Mutations in an antibody Fv against a Planctomycetota protein

The target is a Planctomycetota protein annotated as a site-specific DNA-methyltransferase (cytosine-specific) and putative transcriptional regulator.

Target sequence, possibly one domain of the protein: MTKLTEYVKTAEAAEILGVAQNTLRKWAARGDIPMHRNPANGYRLFRRSDLDAFLERTARPVNEKATIRRKAT

Starting Fv, with heavy chain (HC) and light chain (LC) each numbered sequentially: VH: QVQLVQSGAEVKKPGASVKVSCKASGYNVTDYDINWVRQAPGQGLEWMGGIDFNNGKTYYDEKFQGRVTMTRDTSISTAYMELSRLRSDDTAVYYCARERDLDDLTFAYWGQGTTVTVSS VL: DIQMTQSPSFLSASVGDRVTITCRASQSIGDWLAWYQQKPEKAPKRLIYKASNLDSGVPSRFSGSGSGTEFTLTISSLQPEDFATYYCQQSWSLPDTFGQGTKLEIK

In silico complex, binder last:
């Protein structure tokens, strides 16, 4: 099954998005970005295409540290 | 088993800086962020910001933006909070904290606190 | 920023009493609320997470309820070790914010 090669764990997903892991966890828990769990071990998994779509859809200011956090909907 | 052990008390003059350390043990430090919360004498709790231990990305309350720097050293499992241009109203106990698990994002584990006194 | 307002700020009660502390958010936070107990010169201790879930090792006389903007911490039968200051915290939106605290004292 090749689906797991299209997924990344939280740490790598956070690096791709340029945010802290807790920022990503907060977004995922609120449903702002799709999150999956590996049924064998329960790890959070993020599909690469969902991360790419999130980046394309979300406007980001030039100062990533000051503006990476997201407010609630 | 999870432990957060902080550096000792500090006395500083106005205008100085302070750097508080938080040594983590009992877990894989790269899996969790470390948050910093302070409490002035007789006052409530105030969240300051946090840092991803793995990639070093930070998020600060804008109240502290420009004065606070949070860093970490993964080789010794230690996070740091540095507050510059200290004022007397920065006198507080400073805590580091971490979630129990990753679904609740509130703080189950706390350091013992570090008292920082800013006085002339 | 989301403001968290606790009431009452100060409460005097006797051992055995049922005590209720409330926390109001300035906007909806779903169930993203925690309750903490803090004794003098000690770090806060989390009691409740996600509004109603009891942390491990916390006595069952503690319970939490609510969602949206109104939340309640209840101690069903107050014990001597329960005299402390209690804080709520929202974790829905950054910056994380705490209520101003409720000091619970012996009557």

The structures and binding effects below, however plausible, are computed and not measured.

The first mutant is HC D33N + LC W92F. HC D33, in CDR-H1, lies against target N22 and hydrogen-bonds to its backbone, while LC W92, in CDR-L3, rests on target R30 and bonds to it through its own backbone. The predicted outcome for binding is a steep decline. The complex cannot be placed with confidence, so neither mutation can be singled out, and both are dropped.

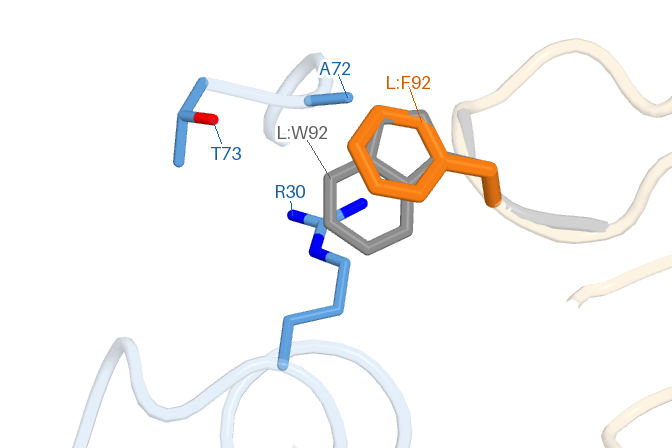
LC W92F near target R30, with the old side chain gray, the new one orange and target residues blue, as in all the close-ups. The close-ups each come from a single predicted structure, whose polar contacts are dashed; the text counts only contacts that most of the models share.

Next comes HC Y32N + HC L102F. HC Y32 only grazes target Q21, and HC L102, in CDR-H3, uses its backbone to hydrogen-bond to target R44. Predicted binding after these mutations is much reduced. There is no reliable structure to inspect, and the modest contacts of the old side chains do not explain so large a loss. The starting design stays.

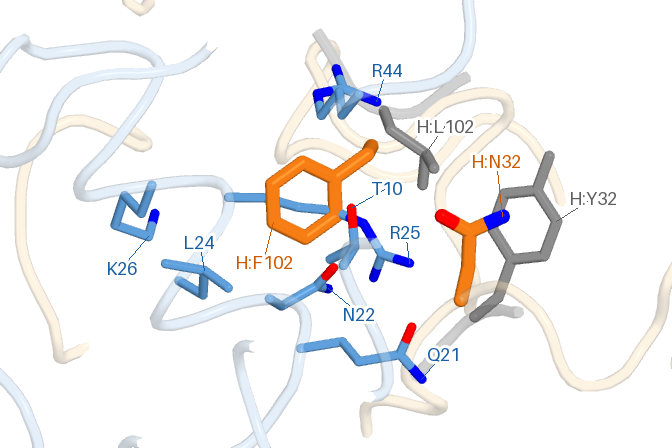
HC Y32N + HC L102F, with target residues including Q21, R25 and R44.

LC W32E + LC L94D puts acids in place of the CDR-L1 tryptophan that covers target A29 and the CDR-L3 leucine that leans on target K26. In their presence, modelled binding appears greatly diminished, and the pair is discarded. No dependable binding mode emerges. Although this stretch of target helix is basic, carboxylates may be poor substitutes for nonpolar contact with an alanine and the stem of a lysine.

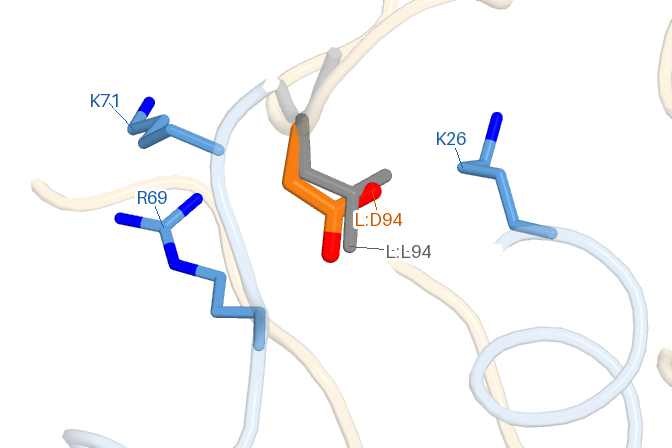
LC L94D, shown with target K26, R69 and K71.

HC L102D changes only the leucine whose backbone bonds to target R44. This mutant is predicted to perform better than the starting design and becomes the best design so far. The aspartate keeps the backbone bond, settles against target R25 and R44, and forms a salt bridge with R25. The likely reason for the gain is that a site between two arginines suits a negative charge better than a hydrocarbon.

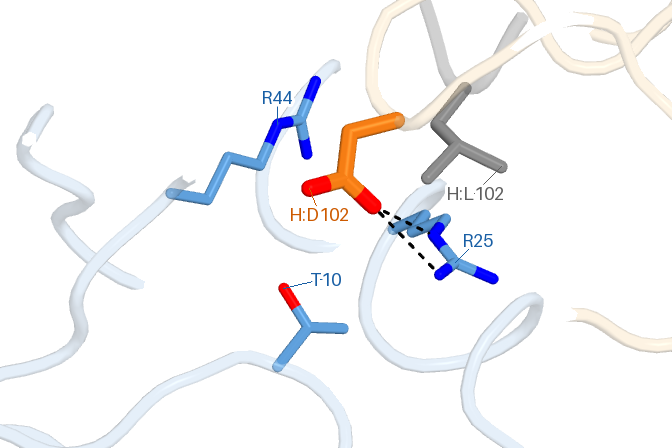
HC L102D among target T10, R25 and R44.

HC N55V replaces a CDR-H2 asparagine that hydrogen-bonds to the backbone of target V19. The mutation appears detrimental to predicted binding and is not kept. Valine touches target E15 instead, and HC K57 loses its contact with target G18. Exposed loop backbone probably does better with a polar partner, and a nonpolar contact with glutamate seems poor compensation.

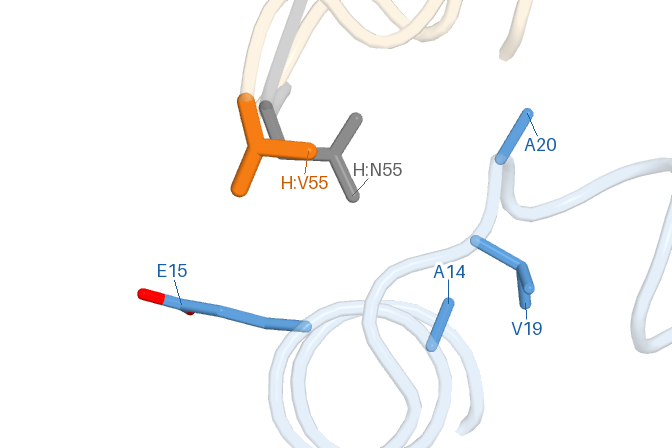
HC N55V beside target A14, E15, V19 and A20.

HC D102Q + HC D103V neutralizes neighboring acids in CDR-H3, the first paired with target R25 and the second with target R37 and R44. The computed result is a large drop in binding, so both aspartates stay. Glutamine still lies against R25 and retains the backbone bond to R44, but valine hardly reaches R44, and the salt bridges from both positions are gone. LC L94 also comes away from target K26. Lost charge pairing is the probable cause, though each mutation's share is unknown.

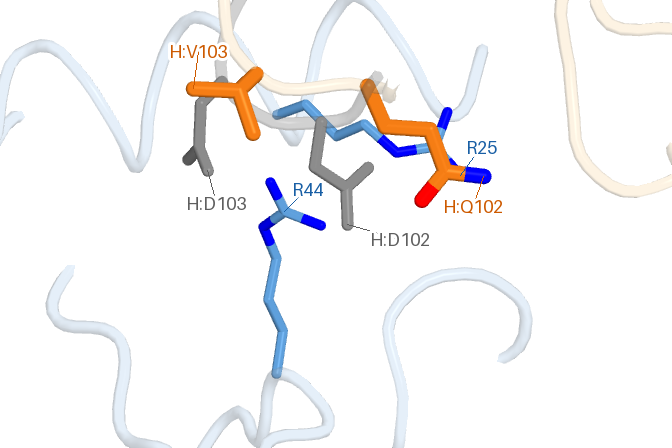
HC D102Q + HC D103V facing target R25 and R44.

HC D33N is now made alone, turning the acid that meets the backbone of target N22 into an amide. Binding after this small change is predicted to be far weaker, and it is rejected. No trustworthy arrangement of the complex is found. Target N22 sits near the start of a helix, where free backbone NH groups and the helix dipole favor a carboxylate, which may be why a neutral group of the same shape falls short.

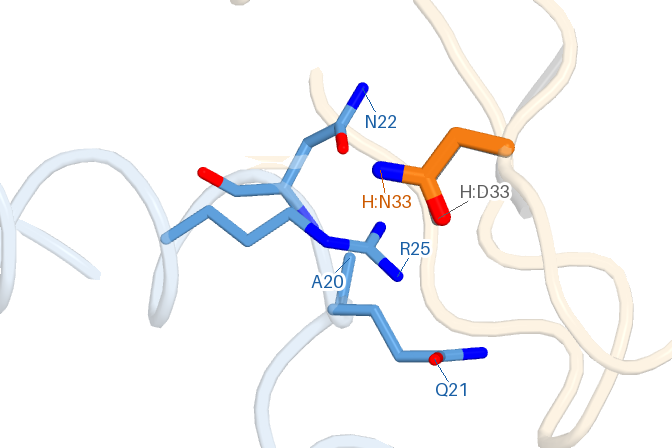
HC D33N with target A20, Q21, N22 and R25.

HC D33N + HC N55T alters two partners of the target backbone, those at target N22 and V19 respectively. With both mutations present, computed binding appears severely diminished, and neither is kept. The placement of the Fv is uncertain. Since HC D33N alone is enough for a loss like this, we learn little about the threonine.

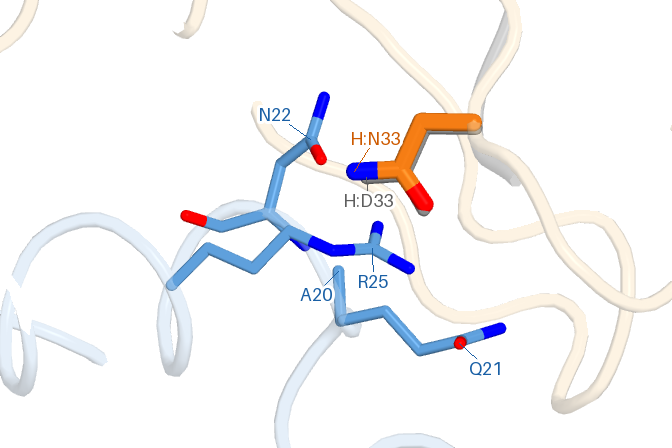
HC D33N from this double mutant, near target Q21 and N22.

HC D33Y puts a large aromatic ring in place of the same aspartate at target N22. The mutant is predicted to perform far worse than the best design so far and is set aside. Again the model gives no settled complex. Crowding may contribute, but tyrosine and asparagine both lack the negative charge, which points to a need for the carboxylate.

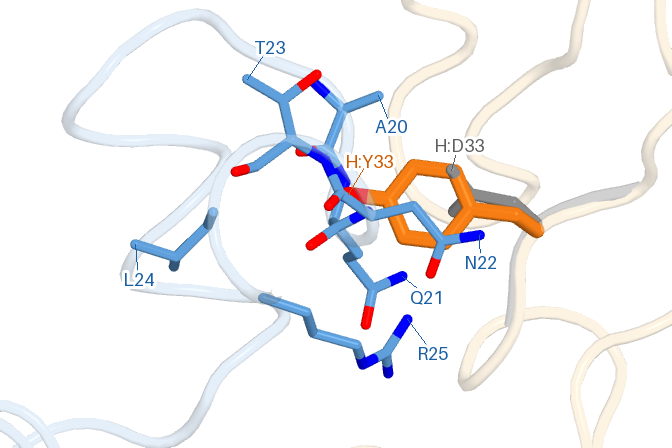
HC D33Y beside the target segment from A20 to R25.

In HC K57G + LC W92F, the CDR-H2 lysine lying along target G18, V19 and A20 loses its side chain, and the ring on target R30 shrinks. The pair appears highly detrimental to predicted binding and is dropped. The new contacts cannot be read reliably. Glycine would leave the target loop uncovered and could loosen CDR-H2, but its effect is not separable from that of the phenylalanine.

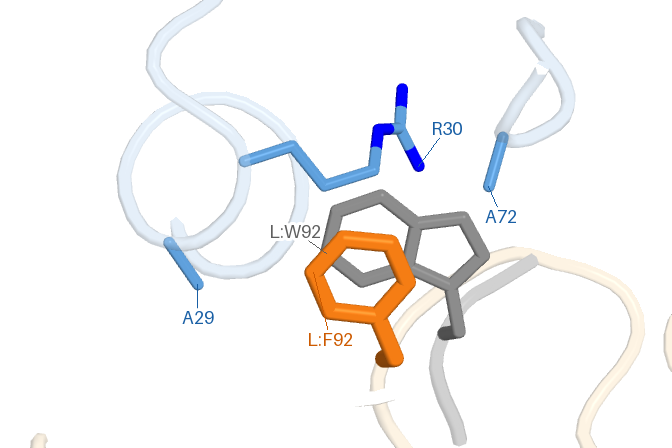
LC W92F with target A29, R30 and A72.

HC D33N + HC L105G combines the amide at target N22 with removal of the CDR-H3 side chain that lies across target R25 and K26. The expected outcome for binding is a sharp decline, and the best design so far stands. No convincing complex is modelled. Losing the leucine's packing could be costly, but HC D33N masks any such effect.

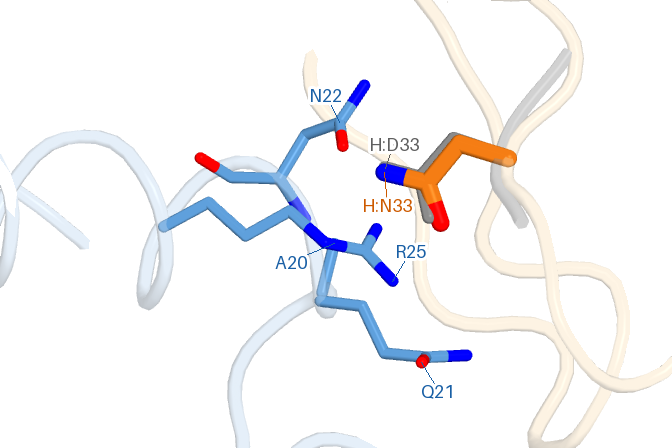
HC D33N from this pair, shown with target Q21, N22 and R25.

HC K57I + LC L94H exchanges the lysine along target G18, V19 and A20 and the leucine against target K26. Predicted binding after these mutations is improved, and both are carried forward with HC L102D. Isoleucine covers the same loop and histidine still meets K26, while HC E99 loses its hydrogen bond to target N22. These contacts do not explain the gain. Possibly isoleucine offers a stiffer nonpolar surface without bringing positive charge toward a basic target, but either mutation could be responsible.

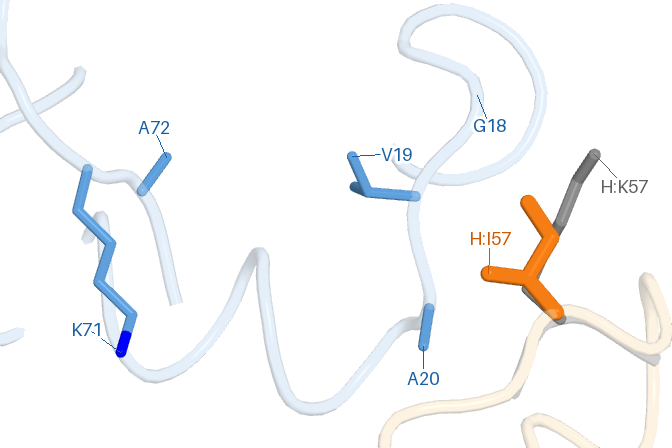
HC K57I alongside target G18, V19 and A20.

LC W92L trades the tryptophan on target R30 for a smaller, aliphatic residue. In its presence, modelled binding appears essentially unaffected, so tryptophan is retained. Leucine keeps both the contact and the backbone hydrogen bond with R30, and also reaches target A29. The indole therefore seems dispensable, although phenylalanine, seen only in double mutants, cannot be judged from this.

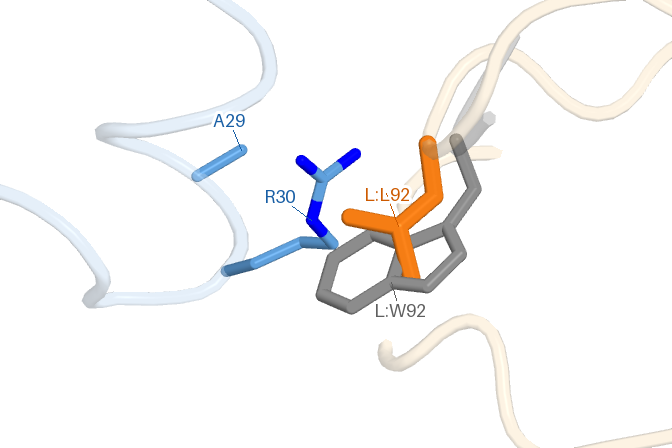
LC W92L next to target A29 and R30.

HC N55V + HC Y59T changes two CDR-H2 residues. The asparagine bonds to the backbone of target V19, and the tyrosine rests on target A20 and, in the current design, hydrogen-bonds to target N22. This mutant is predicted to fare far worse than the best design so far and is discarded. Valine again meets target E15, threonine only brushes target A20 and T23, and HC D33 loses a hydrogen bond to N22. HC N55V was already unfavorable alone in an earlier background, and the short threonine plausibly adds to the damage.

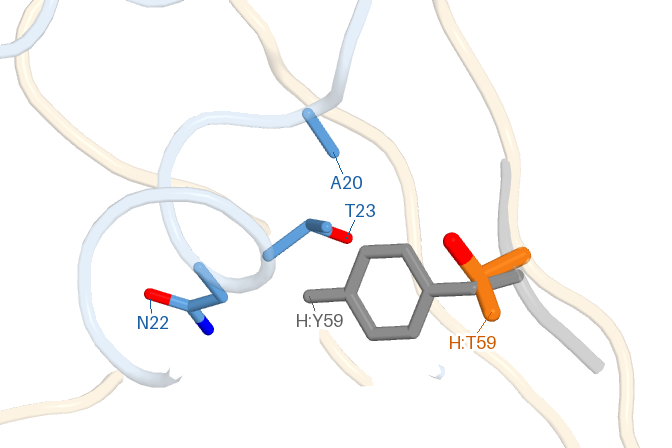
HC Y59T near target A20, N22 and T23.

HC E99T + LC P95L replaces a CDR-H3 glutamate, now salt-bridged to target R25, and a CDR-L3 proline with no consistent target contact. The pair appears beneficial to predicted binding, and both join the best design so far. Threonine just grazes target N22, and leucine makes no lasting contact. The backbone of LC S93 gains a hydrogen bond to target K26, while HC D33 and HC Y59 each lose one to N22 and LC H94 draws back from K26. HC D33 still holds the N22 backbone. These contacts hardly account for an improvement; one or both mutations may help the loops adopt a more suitable shape.

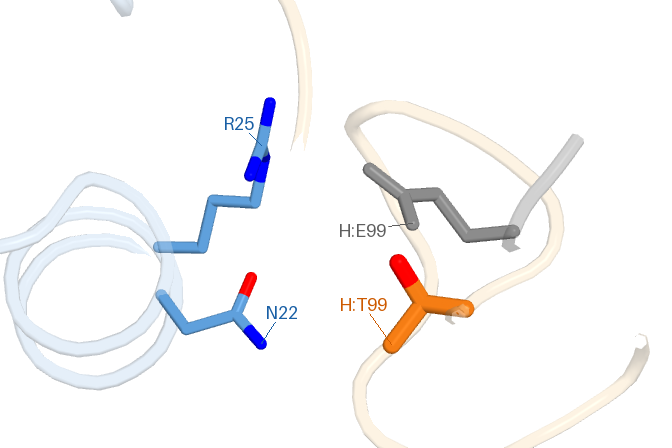
HC E99T with target N22 and R25.

HC D102E lengthens the acid that now hydrogen-bonds to target T10, pairs with target R25 and leans on target R44. The predicted outcome for binding is no real change, and aspartate stays. Glutamate preserves those interactions, adding packing against R25 and a hydrogen bond to the R44 backbone. Charge seems to matter more here than exact length.

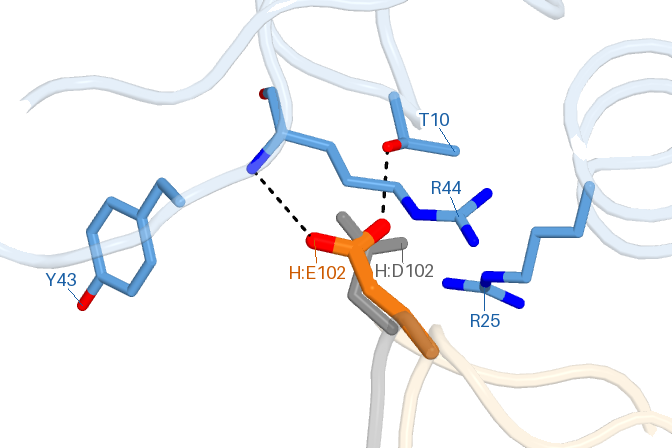
HC D102E among target T10, R25, Y43 and R44.

HC L105I + LC S91R moves the branch point of the side chain across target R25 and K26, and replaces a serine that now only skims K26. Computed binding after these mutations is greatly reduced, and neither is adopted. The binding geometry is left unresolved. An arginine could be crowded and repelled beside target K26, and isoleucine could fit less well, but the two effects cannot be told apart.

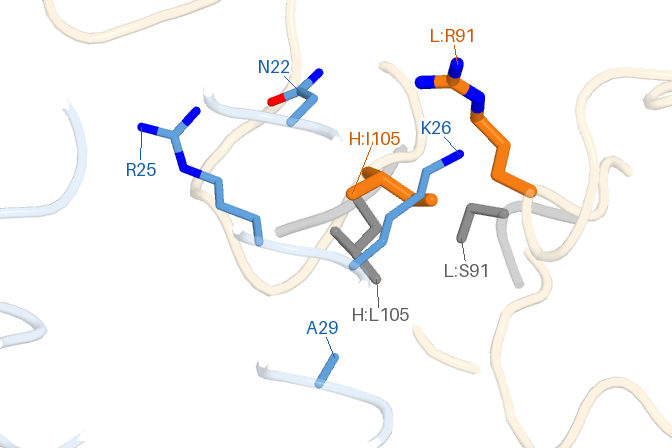
HC L105I + LC S91R with target N22, R25, K26 and A29.

HC Y59Q + LC H94Q replaces the tyrosine on target A20 and a histidine in slight contact with target K26 and R30. With the two glutamines present, predicted binding appears about the same, so they are not carried forward. Both hydrogen-bond to target T23, LC Q94 lies against T23 and K26, and the backbone of HC D102 regains its bond to target R44. The new contacts may roughly offset the lost aromatic packing.

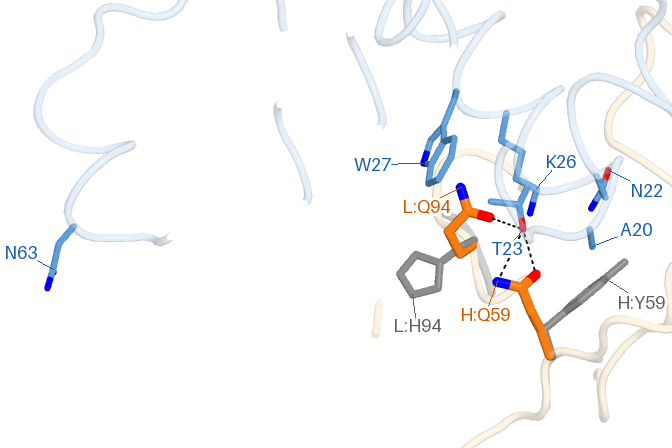
HC Y59Q + LC H94Q, with target residues including A20, T23 and K26.

The best design overall is HC K57I + HC E99T + HC L102D + LC L94H + LC P95L. It is predicted to bind far better than the starting design, and its interface is modelled with confidence.

Its sequence is: VH: QVQLVQSGAEVKKPGASVKVSCKASGYNVTDYDINWVRQAPGQGLEWMGGIDFNNGITYYDEKFQGRVTMTRDTSISTAYMELSRLRSDDTAVYYCARTRDDDDLTFAYWGQGTTVTVSS VL: DIQMTQSPSFLSASVGDRVTITCRASQSIGDWLAWYQQKPEKAPKRLIYKASNLDSGVPSRFSGSGSGTEFTLTISSLQPEDFATYYCQQSWSHLDTFGQGTKLEIK

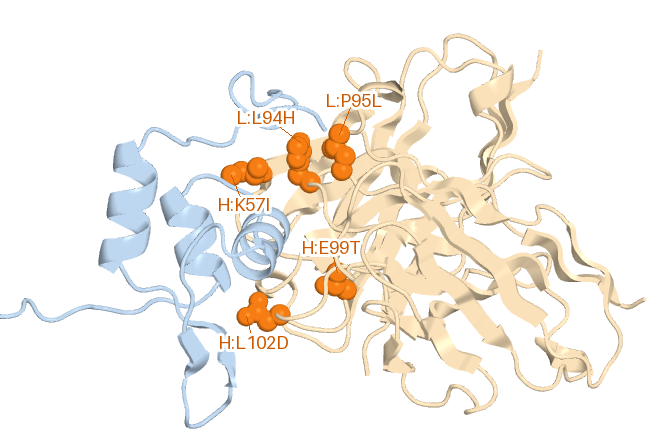
The whole final complex, with the target pale blue, the binder pale orange and the side chains that differ from the start as orange spheres.

The predictions favor a binder that meets this basic, largely helical surface with well-placed acids. The clearest case is HC D33 at the backbone of target N22, where neither asparagine nor tyrosine serves. HC 102 does well with either aspartate or glutamate against target R25, and HC D103 pairs with target R37 and R44. HC D52 at target Q21 and LC D96 at target K26 fit the same picture, though neither was varied.

Along the target loop from G18 to A20, the models favor hydrogen-bonding asparagine over valine at HC 55 and a side chain that covers the loop at HC 57, with isoleucine preferred when introduced alongside LC H94. HC L105, LC W32 and LC W92 supply nonpolar contact along the target helix from R25 to R30. There is some freedom nearby, since leucine serves at LC 92 and glutamines are tolerated together at HC 59 and LC 94. HC T99 and LC L95 are favored as a pair despite making little contact.

The predictions argue against removing the charge at HC 33, neutralizing HC 102 and HC 103 together, or placing valine at HC 55. On the weaker evidence of double mutants, they also discourage very short side chains at HC 57 and HC 59, the combinations HC Y32N + HC L102F and HC L105I + LC S91R, and acids at both LC 32 and LC 94. Negative charge appears to help where it has a specific partner and does not displace useful packing.